The starting design is an antibody Fv set against a phytocyanin domain-containing protein from Solanaceae, where it sits mainly on one loop and the strand that follows.

Target: MAGCATNLMYLFLILGLAAPTLATEYMVGGSVGWSLDANLQLWLNGKTFKVGDVLVFNYDPKLCNLVQVDITGYSTCLPTNILYIDDSGKTTITLSKAGVFYYISSLSNTCLDGLKITITVL

Starting design: VH: EVQLVQSGAEVKKPGASVKVSCKASGYTFTKYAMHWVRQAPGQGLEWIGYIFLKIDFRTYRRKFQGRVTMTADTSTSTVYMELSSLRSEDTAVYYCARNSDPTTVSGPFSYWGQGTLVTVSS VL: DVQVTQSPSSLSASVGDRVTITCRSSQSLDYDGGTNGLSWYLHKPGKAPQLLIYEASNRASGVPDRFSGSGSGTDFTLTISSLQPEDFATYYCQQGYSTPRTFGQGTKVEIK

Computed backbone of the complex, before any changes:
Amino acid sequence: MAGCATNLMYLFLILGLAAPTLATEYMVGGSVGWSLDANLQLWLNGKTFKVGDVLVFNYDPKLCNLVQVDITGYSTCLPTNILYIDDSGKTTITLSKAGVFYYISSLSNTCLDGLKITITVL
Amino acid sequence: EVQLVQSGAEVKKPGASVKVSCKASGYTFTKYAMHWVRQAPGQGLEWIGYIFLKIDFRTYRRKFQGRVTMTADTSTSTVYMELSSLRSEDTAVYYCARNSDPTTVSGPFSYWGQGTLVTVSS
Amino acid sequence: DVQVTQSPSSLSASVGDRVTITCRSSQSLDYDGGTNGLSWYLHKPGKAPQLLIYEASNRASGVPDRFSGSGSGTDFTLTISSLQPEDFATYYCQQGYSTPRTFGQGTKVEIK
Repeated sequence: MAGCATNLMYLFLILGLAAPTLATEYMVGGSVGWSLDANLQLWLNGKTFKVGDVLVFNYDPKLCNLVQVDITGYSTCLPTNILYIDDSGKTTITLSKAGVFYYISSLSNTCLDGLKITITVL
Repeated sequence: EVQLVQSGAEVKKPGASVKVSCKASGYTFTKYAMHWVRQAPGQGLEWIGYIFLKIDFRTYRRKFQGRVTMTADTSTSTVYMELSSLRSEDTAVYYCARNSDPTTVSGPFSYWGQGTLVTVSS
Repeated sequence: DVQVTQSPSSLSASVGDRVTITCRSSQSLDYDGGTNGLSWYLHKPGKAPQLLIYEASNRASGVPDRFSGSGSGTDFTLTISSLQPEDFATYYCQQGYSTPRTFGQGTKVEIK
């Protein structure tokens, strides 16, 4: 009379090759989005990013953009080494490896005014 | 077809300035970074800097900072590089080169101008 | 700054020879777990440099299949499987990983 537990174990084995690594999609800044109006530090609280997760940046492309930079570009807001740039108004980034990644907006003074974020990926 | 056509050869005296032009065609001029590279006689290729109109950003290699200025005229799709306080060691062929990918300043240069010889002699 | 160093500085070869040029970077050029920011150019006097190989191993459009690139991380190789008369030129590797962009010192391939 223990066949139900065995069937559940086989069901997990059949699905187990695909199931344990569900990617999480994050809307950066929540409903406010990628904007100087967002409290990005509050948005980061309680979040753990892992390889395969997806970041979505929604913004008005007349006001800001999305630029991936190195730590120097992040700290100075001078994007001398641009790893990626998009100005479409919606930018989707797949976190493809563990590490520390830096994102800014390079338009006007938006980076200096605080539109920047550091993402640590496990 | 992408083409980069540069201005003709220049002979200058030490202390003068030179302004080299690079007229672009066959693509959306403002979407890609434009780099400048030079080769002095008997020397290898040396990167000078880039202009990236998408974000209105310019950066120069440290040895050229203070002597080089990169500008553009979007109405003629032309990039300019001006080098001031010329020295005999600035004698070189100067190339404009377009970044291959509009989403970065990294990666290869797939399109080059024909080169402009600048000779600095007394 | 990321430095790239080529070897040899020059070589003499005959038409039909296999030619191998190496490029070593001062740091890893792997920027996303398999994509390496290294390119190879061919340069002849009086002409613009021509892109041969990008991302370590991809041939640029119109480049003959006798040209191949390999390597990852810090060590890269350009191979010409059967040298042709038009291949006598100077070859440069370039790191396209970071700013400032840097080139190797060049390898001059001369006819024997």

Each chain is numbered sequentially. Binder residues are marked VH or VL, and unmarked residues belong to the target. All structures and effects here come from a structural model, so they are plausible predictions that no measurement has confirmed.

In CDR-H2, VH Tyr50 hydrogen-bonds to the backbone of target Pro79 and Thr80, VH Phe57 covers Leu78 through Thr80, and VH Thr59 meets Thr80. VH Phe52 rests on Ile82 and Ile85, and VH Lys54 on Ile85. In CDR-H3, VH Thr103 lies against Tyr84 and pairs backbones with Ile85, while VH Thr104 and VH Val105 engage Ile82. In CDR-L3, VL Thr99 holds Thr80 and Asn81. Each round modifies the best design so far, the incumbent.

Round 1 combines VH Phe52→Tyr, VL Tyr31→Phe and VL Asp32→Tyr, and the variant underperforms in silico. VL Tyr31 had no steady contact, and VL Asp32 only grazed Ser96 and Lys97. A new hydroxyl at VH 52 may suit Ile82 and Ile85 poorly, but there is no reliable pose to show it.

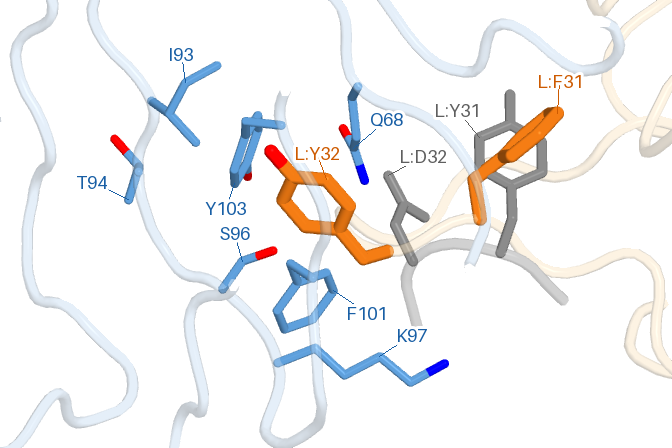
VL Asp32→Tyr and VL Tyr31→Phe near target Ser96, Lys97 and Phe101, with old side chains gray, new ones orange and target residues blue. Each close-up shows one of several predicted models, with close polar atoms joined by dashes; the text goes by what most predictions agree on, which may be fewer bonds.

In round 2, VH Lys54→His with VH Ser106→Tyr is predicted to diminish binding sharply. The lysine leaned on Ile85, and the serine skimmed Asn81 through Leu83. A tyrosine ring might crowd that stretch, although the model cannot place the variant with confidence.

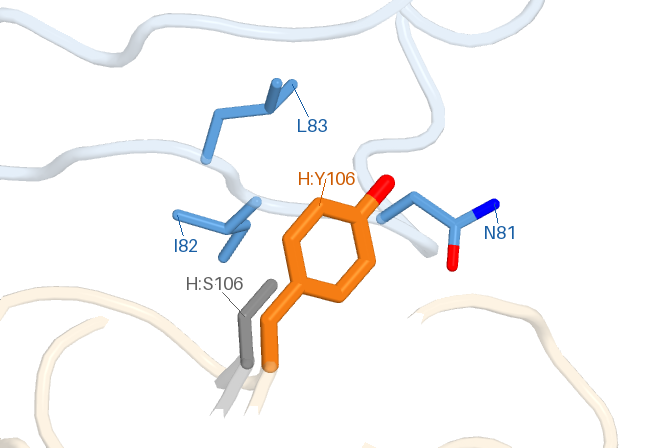
VH Ser106→Tyr beside target Asn81, Ile82 and Leu83.

Round 3 makes a single swap, VH Thr103→Lys, which is predicted to stabilize the complex. Lysine keeps the packing against Tyr84 and the backbone hydrogen bond with Ile85, and it adds a salt bridge to Asp86. Its long, positively charged side chain reaches a carboxylate that threonine left unused, which probably explains the gain. This becomes the incumbent.

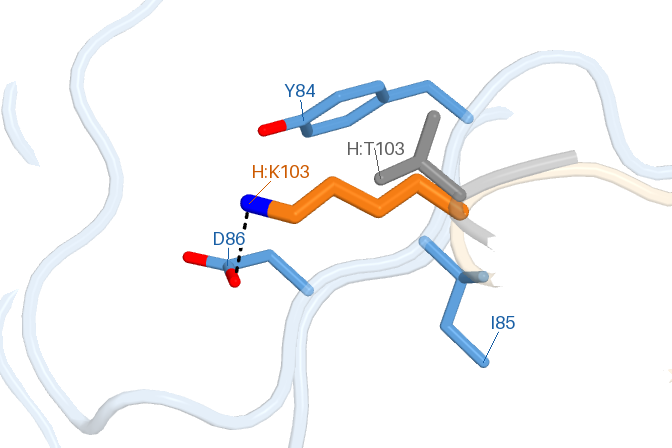
VH Thr103→Lys with target Tyr84, Ile85 and Asp86.

Round 4, VH Phe57→Tyr plus VH Val105→Phe, is expected to give a weaker binder. VH 57 lets go of Leu78, while the larger VH 105 stays on Ile82. New contacts appear, including a salt bridge from VH Lys54 to Asp87, but they apparently fail to offset the losses, which include hydrogen bonds from VH Tyr50 to Pro79 and from VH Thr104 to Ile82.

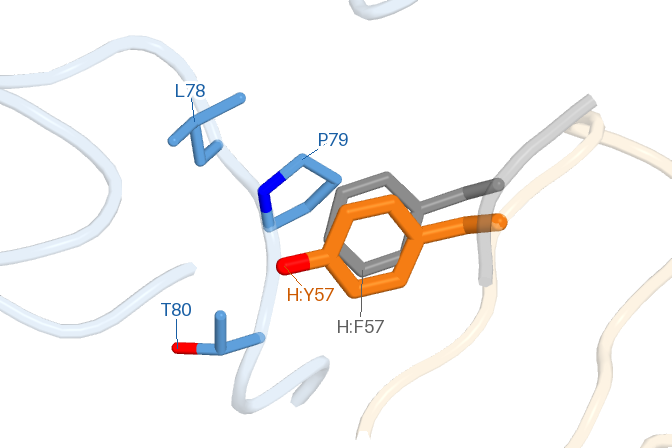
VH Phe57→Tyr by target Leu78, Pro79 and Thr80.

With VH Phe52→Trp, VH Lys54→Phe and VL Thr99→Gln, the round 5 design is less likely to bind, by the model. The new rings keep the isoleucine contacts, and VH Phe54 also meets Asp87, whose charge it cannot complement. VL 99 trades its hydrogen bond and packing at Thr80 for contact with Asn81. Contacts with Leu78 and Pro79 also go, suggesting a loosened grip on the loop.

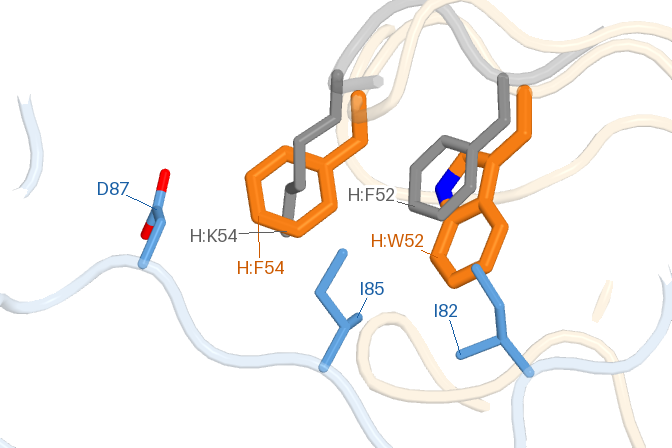
VH Phe52→Trp and VH Lys54→Phe with target Ile82, Ile85 and Asp87.

Round 6 brings VH Tyr50→Phe, VH Phe57→Tyr and VL Ser98→Leu, together predicted to destabilize the complex greatly. VH 50 loses the hydroxyl that bonded to the backbone of Pro79 and Thr80, while VH 57 gains one beside the same loop. VL Ser98 only brushed Asn81. No dependable pose emerges to separate these effects.

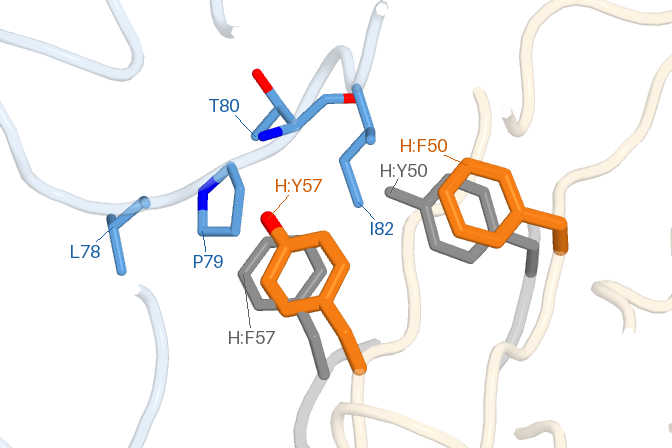
VH Phe57→Tyr and VH Tyr50→Phe near target Leu78, Pro79 and Thr80.

Round 7 tries VH Ile55→Gln, VH Phe57→Tyr and VH Lys103→Trp, and underperforms badly in silico. The variant's placement is uncertain, but tryptophan cannot keep the salt bridge to Asp86. Glutamine also puts a polar group where isoleucine lightly touched Pro79, Ile82 and Ile85. Any of the swaps could contribute.

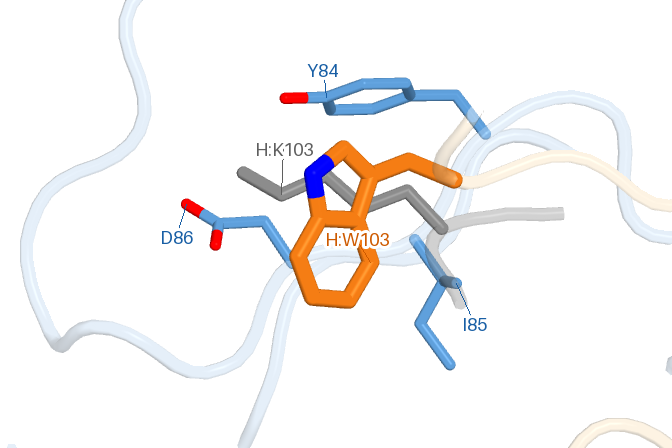
VH Lys103→Trp with target Tyr84, Ile85 and Asp86.

In round 8, VH Ile55→His and VH Thr104→Phe are expected to make a much weaker binder. Phenylalanine lacks the hydroxyl that threonine offered to the backbone of Ile82, and histidine brings a polar ring to the edge of the isoleucine patch. Both are plausible costs, though the model settles on no clear pose.

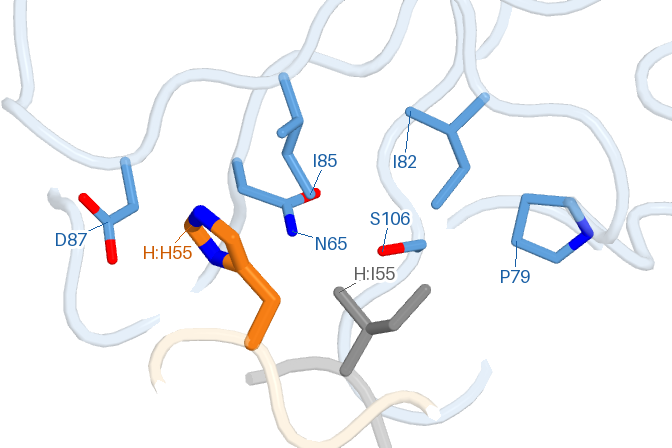
VH Ile55→His near target Asn65, Pro79, Ile82 and Ile85.

Round 9 isolates VH Phe52→Glu, which is predicted to diminish binding severely. Where the ring pressed against Ile82 and Ile85, glutamate hardly reaches them. VH Ile55 now rests on Ile85, but other CDR-H2 residues lose contacts with Leu78, Pro79 and Thr80. The likely lesson is that a carboxylate, costly to strip of water, cannot cover this hydrophobic patch.

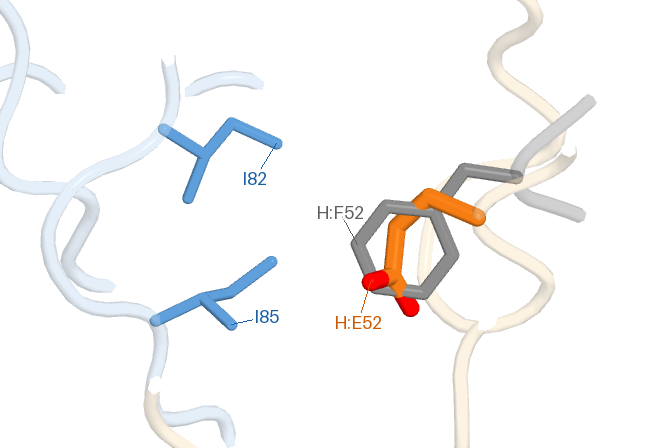
VH Phe52→Glu facing target Ile82 and Ile85.

Round 10 pairs VH Ile55→Leu with VH Phe57→Tyr and is predicted to destabilize the complex. Leucine turns a glancing contact with Ile85 into real packing. As in round 4, however, VH 57 leaves Leu78 and VH Tyr50 loses its bond to Pro79. VL Thr99 also stops packing against Thr80, so the cost seems to lie along the loop.

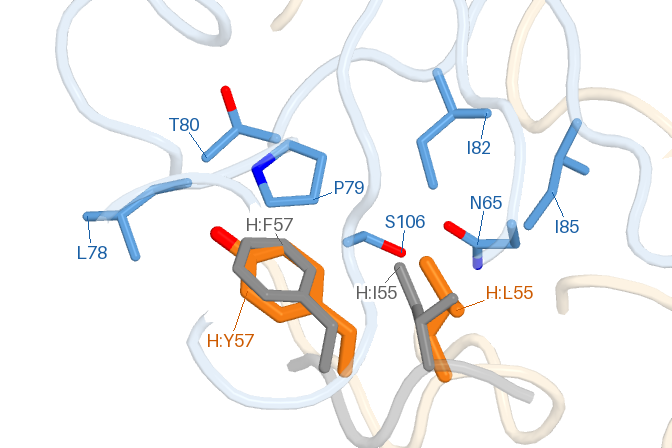
VH Phe57→Tyr and VH Ile55→Leu with target Leu78, Pro79, Thr80 and Ile85.

Round 11, VL Asp32→Glu with VL Tyr97→Phe, performs about level with the incumbent in silico. Either acid lies against Lys97, and either ring only grazes Asn81. These conservative swaps alter little at the interface and are not kept.

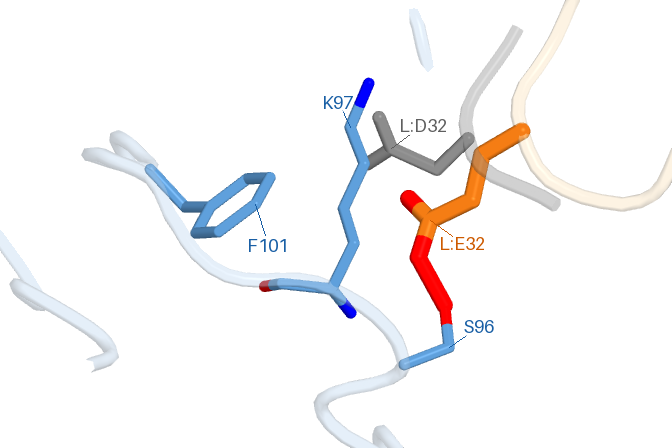
VL Asp32→Glu near target Ser96, Lys97 and Phe101.

After VL Asp32→Val, VL Tyr97→His and VL Thr99→Asn in round 12, the Fv is far less likely to bind, by the model. The swaps remove the acid beside Lys97, change a marginal contact with Asn81 and Leu83, and replace the threonine bonded to Thr80. Without a trustworthy pose, the cause stays open.

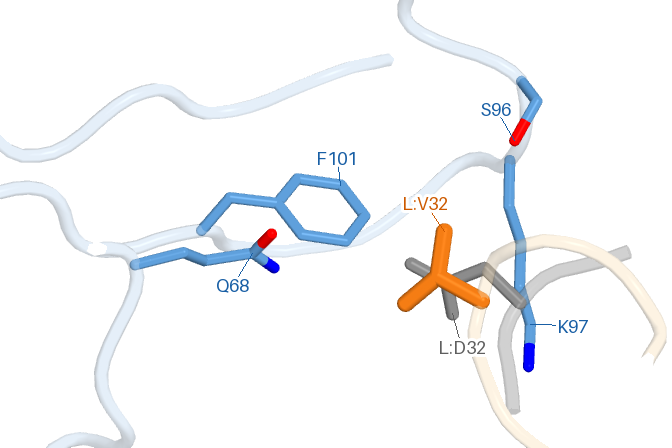
VL Asp32→Val, laid onto the earlier design's pose, near target Ser96, Lys97 and Phe101.

Round 13 introduces VH Lys54→Arg and VL Asp32→Gln, which are predicted to boost binding. Arginine stays on Ile85 and adds a salt bridge to Asp87, a natural partner for its guanidinium group. VL 32 shifts from Lys97 to Phe101, and VH Ile55 closes onto Ile82. The salt bridge is an appealing explanation, but neither swap is tested alone. Both enter the incumbent.

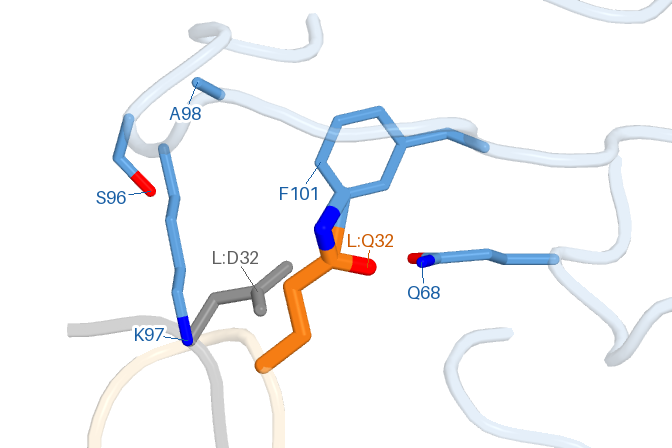
VL Asp32→Gln among target Ser96, Lys97, Ala98 and Phe101.

In round 14, VH Phe52→Leu with VH Ile55→Asn is expected to yield a far weaker binder. Both old side chains lay on Ile82 and Ile85. Shrinking one and making the other polar may leave that patch poorly covered, though the variant cannot be positioned reliably.

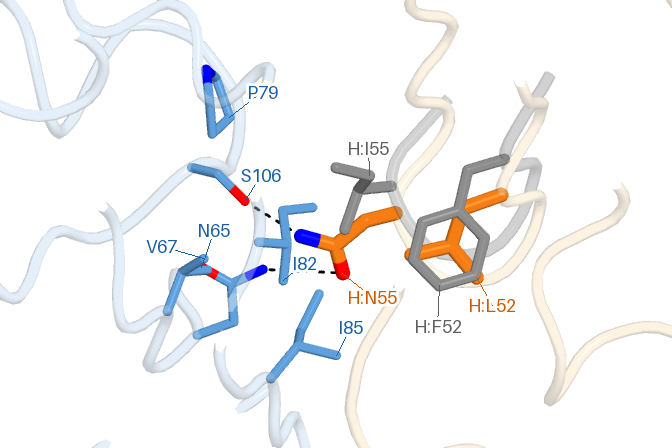
VH Ile55→Asn and VH Phe52→Leu near target Pro79, Ile82 and Ile85.

Round 15 combines VH Phe52→Leu, VH Val105→Leu and VH Ser106→Thr, and outperforms the incumbent in silico. VH Leu52 keeps Ile85 but gives up Ile82. VH Leu105 now spans both isoleucines, leaving Asn81 and moving its backbone hydrogen bond from Ile82 to Leu83. VH Thr106 settles against Leu83, which serine only skimmed.

The neighbors adjust too: VH Phe57 reaches Ile82 and VH Lys103 lies closer along Ile85 and Asp86, while VH Tyr50 loses its loop hydrogen bonds and VH Ile55 leaves Ile82. The longer side chain at VH 105 may compensate for the smaller one at VH 52, support that round 14 lacked. All three swaps are carried forward.

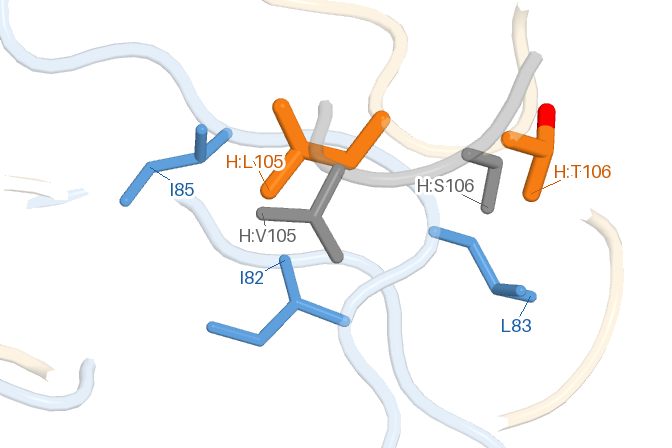
VH Val105→Leu and VH Ser106→Thr with target Ile82, Leu83 and Ile85, the old binder laid onto the new pose.

Round 16 tests VL Ser98→Ile and leaves predicted binding essentially unchanged. Isoleucine, like serine, scarcely reaches Asn81, so its added hydrophobic surface apparently finds no partner. The incumbent stands.

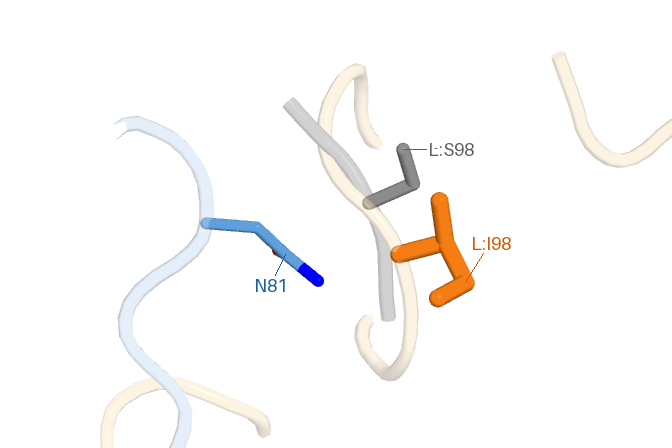
VL Ser98→Ile beside target Asn81.

Round 17 makes VH Arg54→Leu, VH Lys103→Asn and VL Gly33→Val, and is predicted to diminish binding. Leucine touches Asp87, asparagine keeps Tyr84 and hydrogen-bonds to the backbone of Ile85, and valine reaches Tyr84 from a formerly marginal position. The salt bridges to Asp86 and Asp87 are gone, however, which probably outweighs the new contacts.

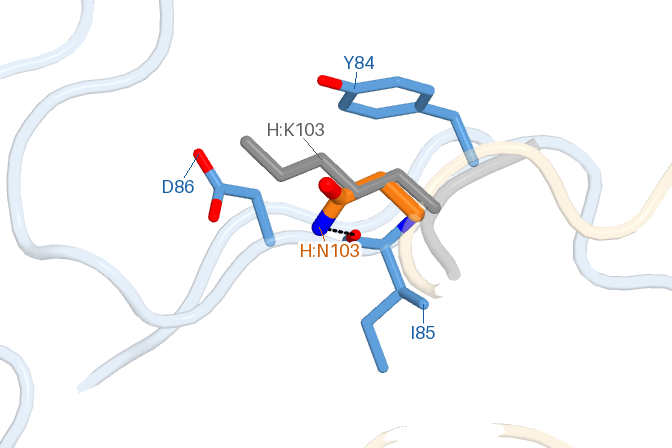
VH Lys103→Asn with target Tyr84, Ile85 and Asp86.

The best design overall comes from round 15 and carries VH Phe52→Leu, VH Lys54→Arg, VH Thr103→Lys, VH Val105→Leu, VH Ser106→Thr and VL Asp32→Gln. It is expected to be a much stronger binder than the start, and its interface is modelled with moderate confidence.

Final design: VH: EVQLVQSGAEVKKPGASVKVSCKASGYTFTKYAMHWVRQAPGQGLEWIGYILLRIDFRTYRRKFQGRVTMTADTSTSTVYMELSSLRSEDTAVYYCARNSDPKTLTGPFSYWGQGTLVTVSS VL: DVQVTQSPSSLSASVGDRVTITCRSSQSLDYQGGTNGLSWYLHKPGKAPQLLIYEASNRASGVPDRFSGSGSGTDFTLTISSLQPEDFATYYCQQGYSTPRTFGQGTKVEIK

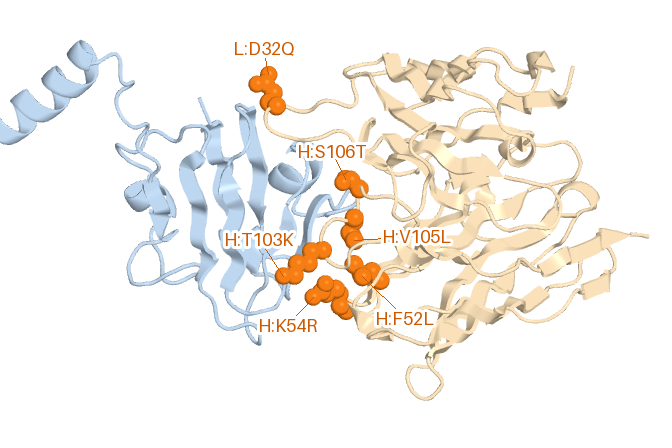
The whole final complex, with the target pale blue, the binder pale orange and side chains that differ from the start as orange spheres.

Against this target, the predictions favor a hydrophobic center flanked by positive charge. Nonpolar side chains cover Ile82 and Ile85: leucines at VH 52 and VH 105, isoleucine at VH 55 and phenylalanine at VH 57. Long basic side chains meet the adjacent acids, VH Lys103 for Asp86 and VH Arg54 for Asp87, though only the lysine's benefit is shown in isolation. CDR-H3 pairs its backbone with Leu83 and Ile85, VH Thr106 fits against Leu83, and VL Tyr97 and VL Thr99 hydrogen-bond to Asn81.

The predictions argue most clearly against an acid at VH 52. They also disfavor polar residues at VH 55, tyrosine at VH 57, new aromatic bulk at VH 103 through 106, replacement of VL Thr99 and loss of the salt bridges, although each of these warnings rests on swaps made in combination.